Antibody variants against the Act minimal PKS acyl carrier protein

The target is the bacterial Act minimal PKS acyl carrier protein: METMTLDDLMRILVECAGSEEGVLSGEDVFDRSFEDLGYDSLALMESAARIKQEFGVSVPDDDITEVETPRSLLDLVNGAITATATAAATVA

The starting antibody Fv, numbered sequentially along each chain: VH: EVQLVQSGAEVKKPGESLKISCKGSGYTSKGLIIGWVRQMPGKGLEWMGIIDVFRSVIRYSPSFQGQVTISADKSITTAYLQWSSLKASDTAMYYCARYGFMGTDENYHWGQGTLVTVSS VL: DIVMTQTPLSSPVTLGQPASISCRSSQSLLLGNGKSQLYWLQQRPGQPPRLLIYEGSNRASGVPDRFSGSGAGTDFTLKISRVEAEDVGVYYCMQYWAMPFTFGGGTKVEIK

Co-folded model of the target and the binder:
Amino acid sequence: METMTLDDLMRILVECAGSEEGVLSGEDVFDRSFEDLGYDSLALMESAARIKQEFGVSVPDDDITEVETPRSLLDLVNGAITATATAAATVA
Amino acid sequence: EVQLVQSGAEVKKPGESLKISCKGSGYTSKGLIIGWVRQMPGKGLEWMGIIDVFRSVIRYSPSFQGQVTISADKSITTAYLQWSSLKASDTAMYYCARYGFMGTDENYHWGQGTLVTVSS
Amino acid sequence: DIVMTQTPLSSPVTLGQPASISCRSSQSLLLGNGKSQLYWLQQRPGQPPRLLIYEGSNRASGVPDRFSGSGAGTDFTLKISRVEAEDVGVYYCMQYWAMPFTFGGGTKVEIK
Repeated sequence: METMTLDDLMRILVECAGSEEGVLSGEDVFDRSFEDLGYDSLALMESAARIKQEFGVSVPDDDITEVETPRSLLDLVNGAITATATAAATVA
Repeated sequence: EVQLVQSGAEVKKPGESLKISCKGSGYTSKGLIIGWVRQMPGKGLEWMGIIDVFRSVIRYSPSFQGQVTISADKSITTAYLQWSSLKASDTAMYYCARYGFMGTDENYHWGQGTLVTVSS
Repeated sequence: DIVMTQTPLSSPVTLGQPASISCRSSQSLLLGNGKSQLYWLQQRPGQPPRLLIYEGSNRASGVPDRFSGSGAGTDFTLKISRVEAEDVGVYYCMQYWAMPFTFGGGTKVEIK
């Protein structure tokens, strides 16, 4: 029910990237491209699958493949969580 | 409508090279992620590896690393599986499957299979 | 690698009777929201595999109600409430948790 935090996202990204801790430290990381962080599209695929399972959110694959930075991924996911919560409240 | 169409059956001799293909069509998405799966005669499914066709990022199963080459041509939305020197033990059905980033049912679709027979 | 273990290897069943297939993973596929990254595939004779159940319990489009998936974490079950002739084939579980994605060994459902 709660949105994904930056800490949640960092945890998931690190788990999917393995042990390259130094690459994913610091506040600047959120605005760097996934390419610059050493994150390829298949690592992003693994991260997206875990986000879906943890937060119960689905986003279109096309939207996921176009995110360039951790911040844009966080915004995309939280937008979808909010939309899902609104739809559930309307039905209930 | 999404389709994965694989190249036709192959009959080869040990030592020969081979490249089989899996072409995606009917796509409106900007991503195409294709995995390759082997099924030896009378046996189960074995994941061989996966490729992001548009970005040419590849992962192999440890069991198949160095045994095959996975590649792609994004201009024709096609993934390839290739052997430089076939063995009789490579005789199997080879499937391609499309993977989704979020693991949804609409993103997990299989090709029809390519039977590869390697015999003297 | 995550090892997927299926039982039984073969399930001969009388038409109209239930079938139950078990799948166990070597590690939890459960995330904090209660869902699991476990898929069930059906392979009819001479056909490619097709998706039957996704995320442990959700039926794929066009899959009859007689198929149900249950379980979470490490232990999963596929049930066919009343086996029909078209249900003959081999059933596989597959994990989508981490590469290399891995399959169970398969369970052959056949009419006795």

Nothing here is measured in a lab, and every structure and outcome is a computed prediction.

Problem: With the starting design as the template, what follows from changing VH phenylalanine 101 to lysine and VH asparagine 107 to tyrosine?

Solution: Predicted affinity decreases sharply, and the variant cannot be reliably placed on the target. In the template, VH Phe101 rests against target Met45, Asp61, Ile64 and Thr65, while VH Asn107 makes no consistent contact. A charge in that partly hydrophobic patch is a plausible cause, though the two substitutions are not tested apart.

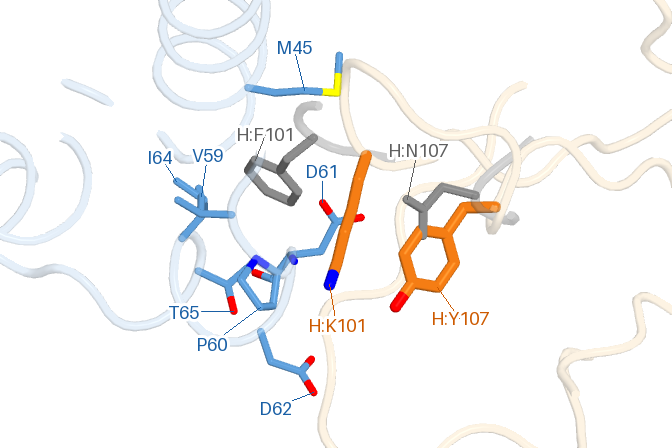
VH phenylalanine 101 to lysine and asparagine 107 to tyrosine, overlaid on the template's pose, with old side chains gray, new ones orange and target residues, including Met45, Asp61 and Ile64, blue. Dashes in these pictures mark polar contacts in a single prediction; the text goes by what most predictions agree on, which may be fewer bonds.

Problem: What about VH methionine 102 to tryptophan with VL leucine 31 to aspartate?

Solution: This design comes out behind in the prediction. VH Trp102 reaches target Asp61 and Ile64 and trades a backbone hydrogen bond with target Lys52 for a bond to the Val59 backbone. VL Asp31 still touches target Gln53 and adds a salt bridge to Lys52. These richer contacts do not explain the loss.

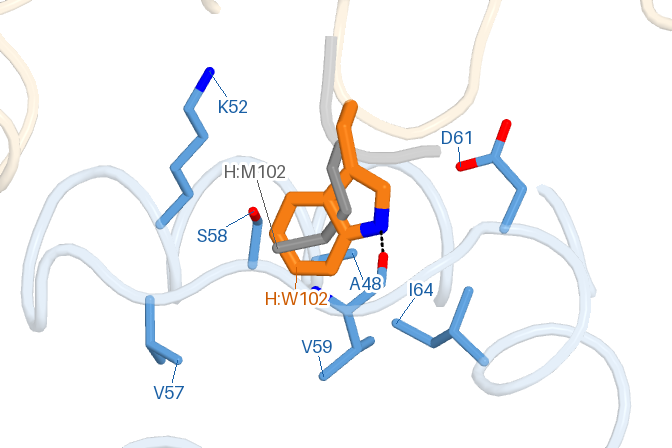
VH methionine 102 to tryptophan, with target Ala48, Lys52, Val59 and Ile64.

Problem: How do VL glycine 32 to lysine and VL phenylalanine 101 to tyrosine fare?

Solution: Predicted affinity increases greatly, and this design becomes the template. Where VL Gly32 only grazes target Glu54, Lys32 lies against Glu54 and Phe55 and forms a backbone-to-backbone hydrogen bond with target Gln53. Its neighbour VL Asn33 gains a bond to the target's Gly56 backbone. VL Tyr101 touches target Met45 less than the phenylalanine does, so a better seated CDR-L1 loop is a possible explanation, although neither substitution is isolated.

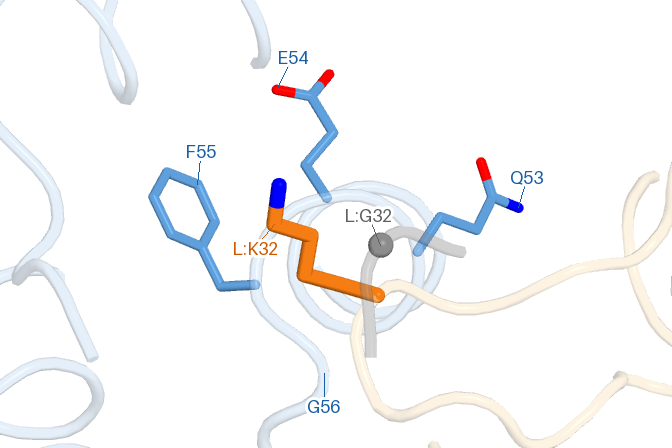
VL glycine 32 to lysine beside target Gln53 through Gly56, with the old binder overlaid on the new pose.

Problem: What is the effect of VH aspartate 52 to valine plus VL lysine 32 to histidine?

Solution: The design falls far behind in the prediction, with no trustworthy binding arrangement. Valine's side chain cannot make the hydrogen bond from VH Asp52 to target Ser41, and histidine may fit less well than VL Lys32 along target Glu54 and Phe55. Either could be responsible.

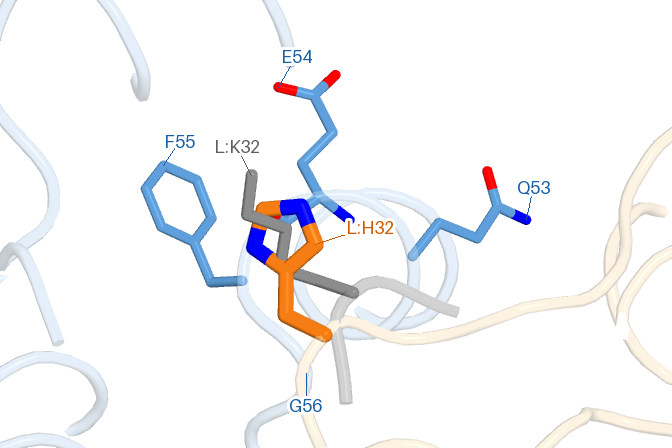
VL lysine 32 to histidine, overlaid on the template's pose beside target Gln53 through Gly56.

Problem: Where do VH arginine 59 to histidine and VH methionine 102 to phenylalanine lead?

Solution: Predicted affinity decreases steeply, and the binder's position becomes uncertain. In the template, VH Arg59 forms a salt bridge with target Asp40 and leans on Leu42, while VH Met102 meets target Ala48, Lys52 and Ser58. Histidine, shorter and mostly neutral, probably cannot keep that bridge, but this design alone cannot assign the blame.

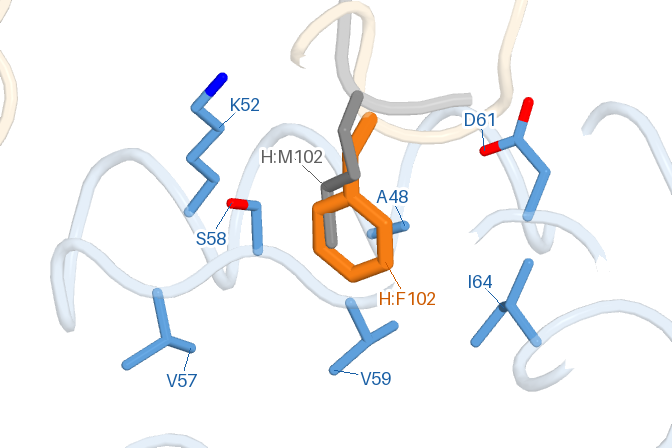
VH methionine 102 to phenylalanine, with target Ala48, Lys52, Ser58 and Val59.

Problem: What happens with VH isoleucine 33 to proline and VL glutamate 55 to tryptophan?

Solution: The pair comes out far behind in the prediction. VL Glu55's salt bridge with target Lys52 gives way to tryptophan lying against target Gln53, and VL Asn33, Trp97 and Met99 lose interactions too. VH Pro33 meets target Met45 more fully than isoleucine does, but proline may strain the backbone.

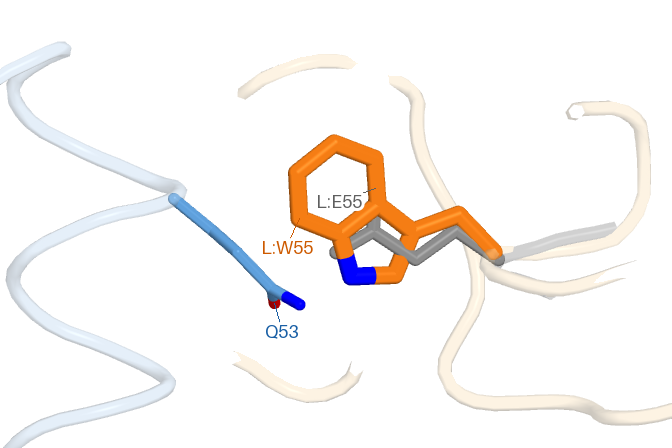
VL glutamate 55 to tryptophan near target Gln53, with the old binder overlaid on the new pose.

Problem: How does the template respond to VH glycine 31 to isoleucine and VH glycine 103 to glutamine?

Solution: Predicted affinity increases, and both substitutions join the template. VH Ile31 reaches target Thr65, where glycine has no lasting contact, and VH Gln103 brushes target Ala49 as well as Lys52. New hydrogen bonds link VH Ser29 to target Asp62 and the VH Met102 backbone to target Asp61. Replacing the flexible glycines may both fill space and steady the loops.

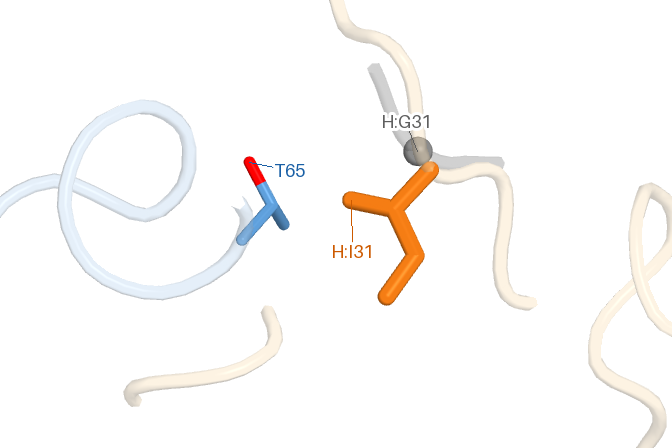
VH glycine 31 to isoleucine, next to target Thr65.

Problem: What comes of VH valine 57 to serine together with VH methionine 102 to phenylalanine?

Solution: This design comes out ahead in the prediction and is the new template. VH Ser57 keeps valine's contacts with target Asp40 and Leu42 and adds hydrogen bonds to the backbone and side chain of Ser41, as a small hydroxyl-bearing residue can. VH Phe102 retains target Ala48, Ser58 and Val59 and also reaches the hydrophobic Ile51. Since phenylalanine is accepted here, its earlier poor showing more likely reflects the accompanying loss of VH Arg59.

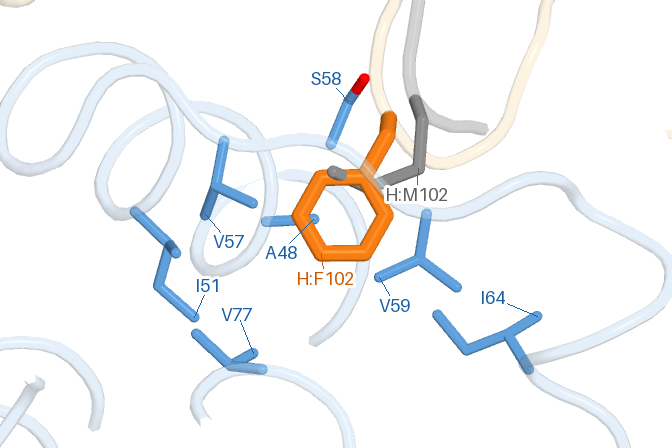
VH methionine 102 to phenylalanine, with target Ala48, Ile51, Ser58 and Val59.

Problem: What do VH serine 57 to leucine and VH arginine 59 to tryptophan do?

Solution: They bring a large decrease in predicted affinity. VH Leu57 still touches target Asp40 through Leu42 but makes no hydrogen bonds to Ser41, and VH Trp59 gives up the Asp40 salt bridge and only skims Leu42. This corner of the target seems to prefer polar partners to hydrophobic bulk.

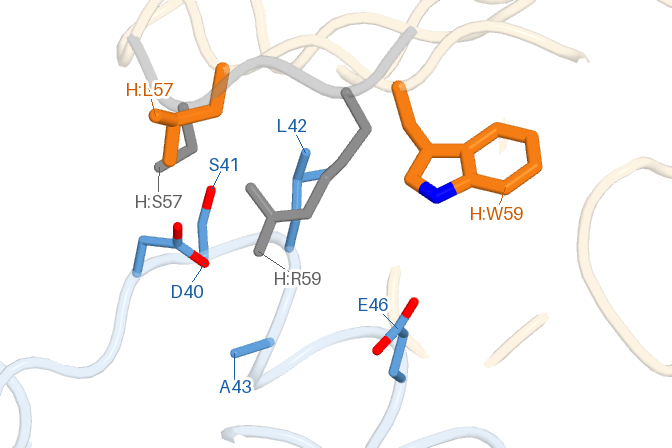
VH serine 57 to leucine and arginine 59 to tryptophan, with target Asp40, Ser41 and Leu42.

Problem: How does VH asparagine 107 to histidine combine with VL lysine 32 to tryptophan?

Solution: The combination lands behind the template in the prediction. VH His107 makes fuller contact with target Asp61, and VL Trp32 preserves lysine's contacts with target Gln53 through Phe55. VH Gln103 loses the hydrogen bond it makes to the target's Ala49 backbone in the template, but otherwise the contacts offer little explanation.

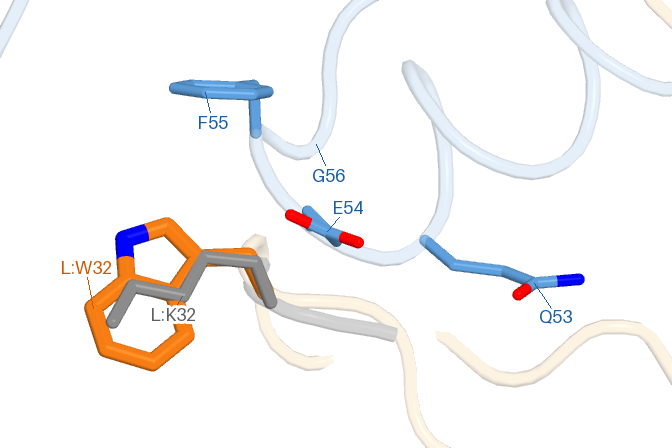
VL lysine 32 to tryptophan, beside target Gln53, Glu54 and Phe55.

Problem: What if the substitutions are VH serine 57 to methionine and VH phenylalanine 101 to alanine?

Solution: Predicted affinity decreases by a wide margin. The template's VH Phe101 covers target Leu44, Met45, Ala48 and Ile64, whereas alanine keeps only Ile64 and the backbone hydrogen bond to target Asp61. VH Met57 loses the bonds to target Ser41. Both hydrophobic coverage and polar anchoring appear to suffer.

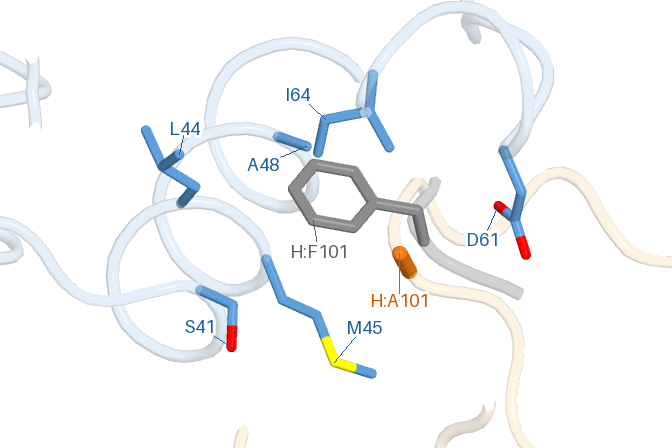
VH phenylalanine 101 to alanine, with target Leu44, Met45, Ala48 and Ile64.

Problem: How does a design with VH isoleucine 33 to methionine and VL asparagine 33 to leucine compare?

Solution: In the prediction, it comes out behind. VH Met33 adds target Leu42 to the existing Met45 contact, but VL Leu33 rests on target Gly56 without asparagine's hydrogen bond. VH Ser57 and Gln103 also lose bonds to the target backbone. The extra packing apparently fails to repay those losses.

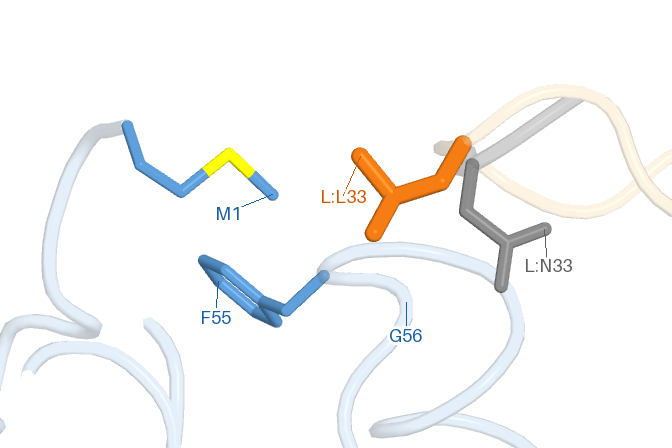
VL asparagine 33 to leucine, with target Met1, Phe55 and Gly56.

Problem: What results from VH phenylalanine 101 to tryptophan and VH threonine 104 to valine?

Solution: Predicted affinity decreases. VH Trp101 holds target Leu44, Met45 and Ile64 but not Ala48, and VH Val104 loses threonine's faint contact with target Lys52 and Ser58. Between them, VH Gln103 lets go of target Ala49 and its bond to Lys52, suggesting that the CDR-H3 loop sits less snugly.

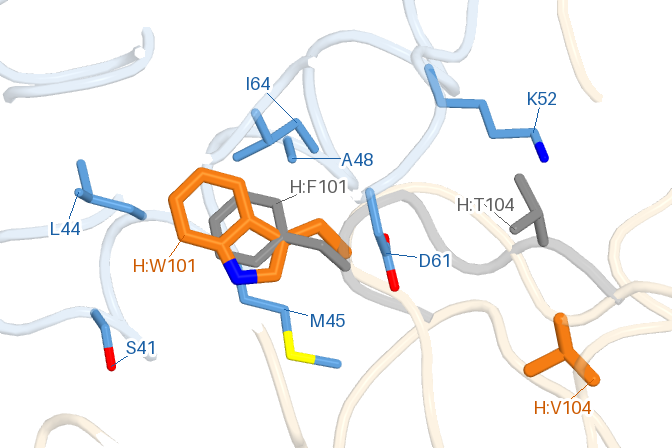
VH phenylalanine 101 to tryptophan and threonine 104 to valine, with target Leu44, Met45, Ala48 and Lys52.

Problem: And VH glutamine 103 to valine with VH threonine 104 to tryptophan?

Solution: The prediction puts this design behind the template. VH Val103 only grazes target Lys52 and Ser58, lacking the long amide side chain that bonds to the target's Ala49 backbone. VH Trp104 finds no stable partner despite its size. A new hydrogen bond from VH Tyr108 to target Asp61 seems insufficient to compensate.

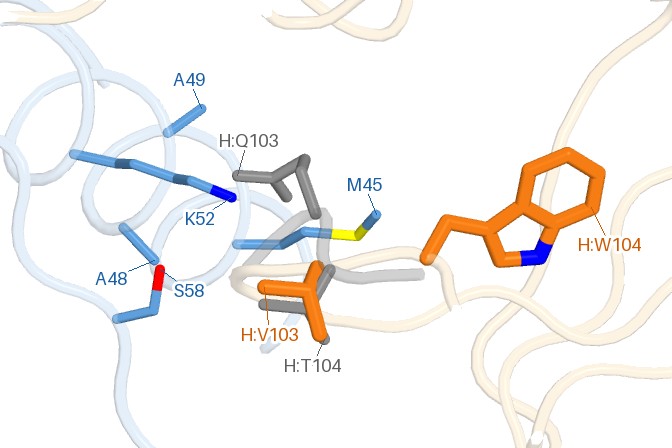
VH glutamine 103 to valine and threonine 104 to tryptophan, with target Ala49, Lys52 and Ser58.

Problem: What changes with VH arginine 59 to glutamine and VL leucine 31 to tyrosine?

Solution: Predicted affinity decreases sharply. Neutral VH Gln59 loses the salt bridge to target Asp40 and makes only glancing contact with Leu42 and Glu46. VL Tyr31 sits against target Lys52 and Gln53 just as leucine does. The missing arginine is the likelier cause, consistent with the histidine and tryptophan designs at that position.

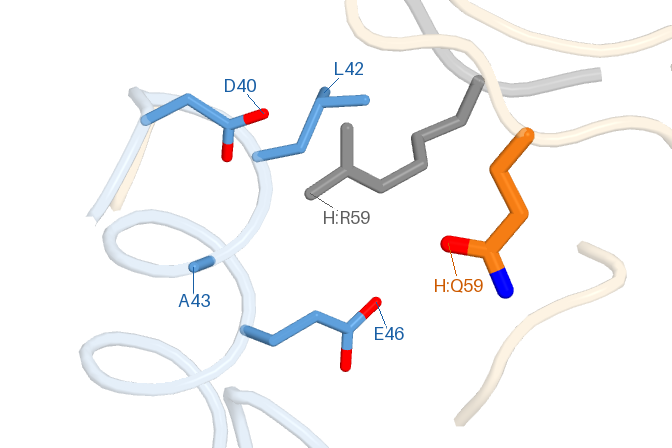
VH arginine 59 to glutamine, with target Asp40, Leu42 and Glu46.

Problem: How do VH arginine 98 to glutamine and VH phenylalanine 102 to leucine perform?

Solution: They come out far behind in the prediction. VH Leu102 picks up target Ala49 but loses Ala48 and Ile51, and neighbouring VH Gln103 loses its hold on the same helix. Leucine may be too small to stand in for the ring. VH Arg98 only just reaches target Asp61 and glutamine loses that contact, so the missing charge could matter too.

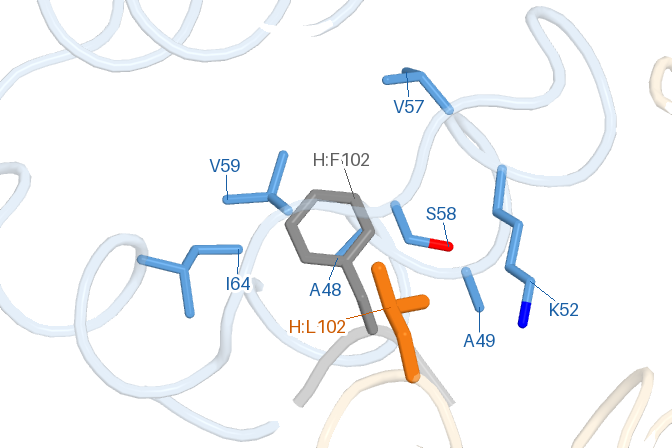
VH phenylalanine 102 to leucine, with target Ala48, Ala49, Ser58 and Val59.

Problem: What is the outcome of VH phenylalanine 101 to isoleucine and VH glutamine 103 to glycine?

Solution: Predicted affinity decreases, and the binder shifts on the target. VH Ile101 keeps target Leu44, Met45 and Ile64 but exchanges Ala48 for Ser41. VH Gly103 bonds through its backbone to target Asp61, leaving Ala49 and Lys52, while VH Ser57 loses its bonds to target Ser41. The shift seems to preserve hydrophobic contact at the expense of polar alignment.

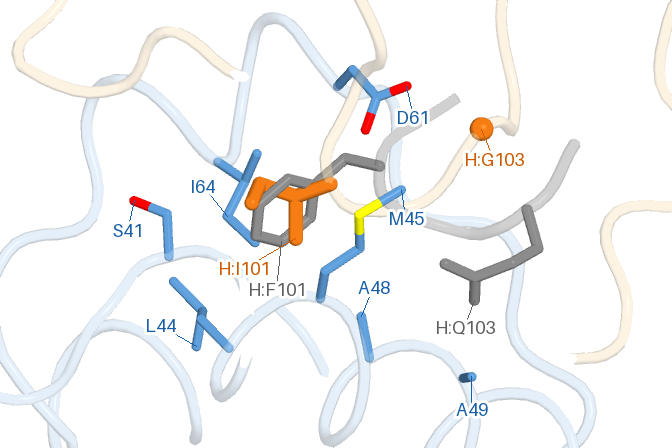
VH phenylalanine 101 to isoleucine and glutamine 103 to glycine, with target Ser41, Met45, Ala49 and Asp61.

Problem: What about VH isoleucine 31 to arginine and VH aspartate 52 to tyrosine?

Solution: The design comes out far behind in the prediction, and no dependable complex emerges. In the template, VH Ile31 lies against target Asp61 and Ile64, and VH Asp52 bonds to target Ser41. Both replacements are larger and may crowd the interface, though the similar result with valine at VH 52 suggests that losing the aspartate itself matters.

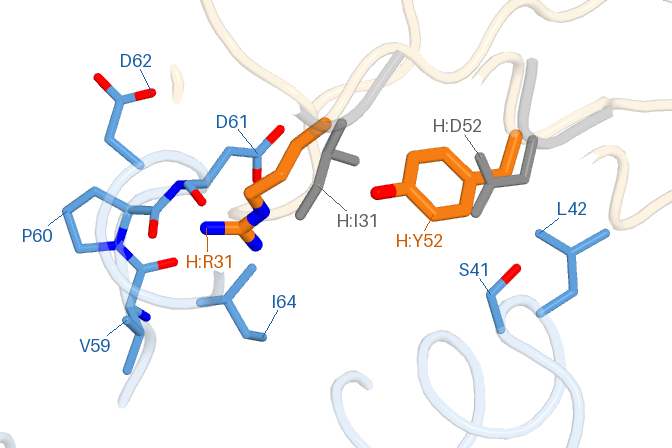
VH isoleucine 31 to arginine and aspartate 52 to tyrosine, overlaid on the template's pose near target Ser41, Asp61 and Ile64.

The best design of the series carries VL Lys32 and Tyr101 with VH Ile31, Ser57, Phe102 and Gln103. It comes out far ahead of the start in the prediction, with a confidently modelled interface.

Its sequence is: VH: EVQLVQSGAEVKKPGESLKISCKGSGYTSKILIIGWVRQMPGKGLEWMGIIDVFRSSIRYSPSFQGQVTISADKSITTAYLQWSSLKASDTAMYYCARYGFFQTDENYHWGQGTLVTVSS VL: DIVMTQTPLSSPVTLGQPASISCRSSQSLLLKNGKSQLYWLQQRPGQPPRLLIYEGSNRASGVPDRFSGSGAGTDFTLKISRVEAEDVGVYYCMQYWAMPYTFGGGTKVEIK

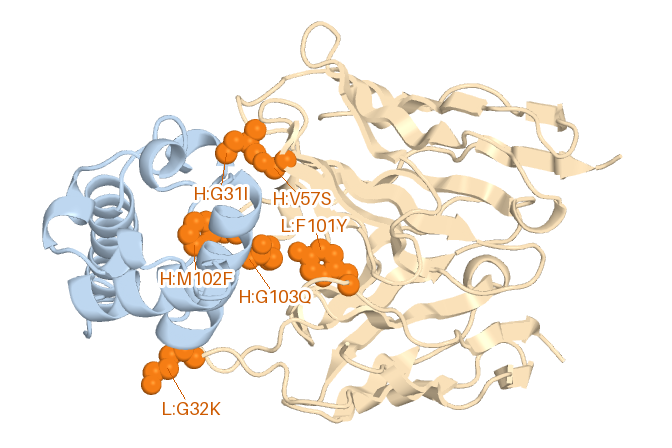
The whole final complex, with the target pale blue, the binder pale orange and side chains that differ from the start as orange spheres.

What does this target want from a binder? Substitutions come in pairs here, so preferences at single positions are inferences. At the centre, the predictions favor phenylalanines at VH 101 and 102, covering target Leu44, Met45, Ala48, Ile51, Val59 and Ile64. Beside them, they favor a hydrophobic VH Ile31 near target Ile64 and a long, polar VH Gln103 that reaches the target's Ala49 backbone.

Around that centre, the predictions favor well-matched polar groups. On one side, positive VH Arg59 pairs with target Asp40, while the short VH Asp52 and Ser57 bond to target Ser41. On the other, negative VL Glu55 pairs with target Lys52, and VL Lys32 and Asn33 follow the target from Gln53 to Gly56. They disfavor charging or resizing the central rings, and trading salt bridges or hydrogen bonds for hydrophobic bulk, even when the larger side chain touches more of the target.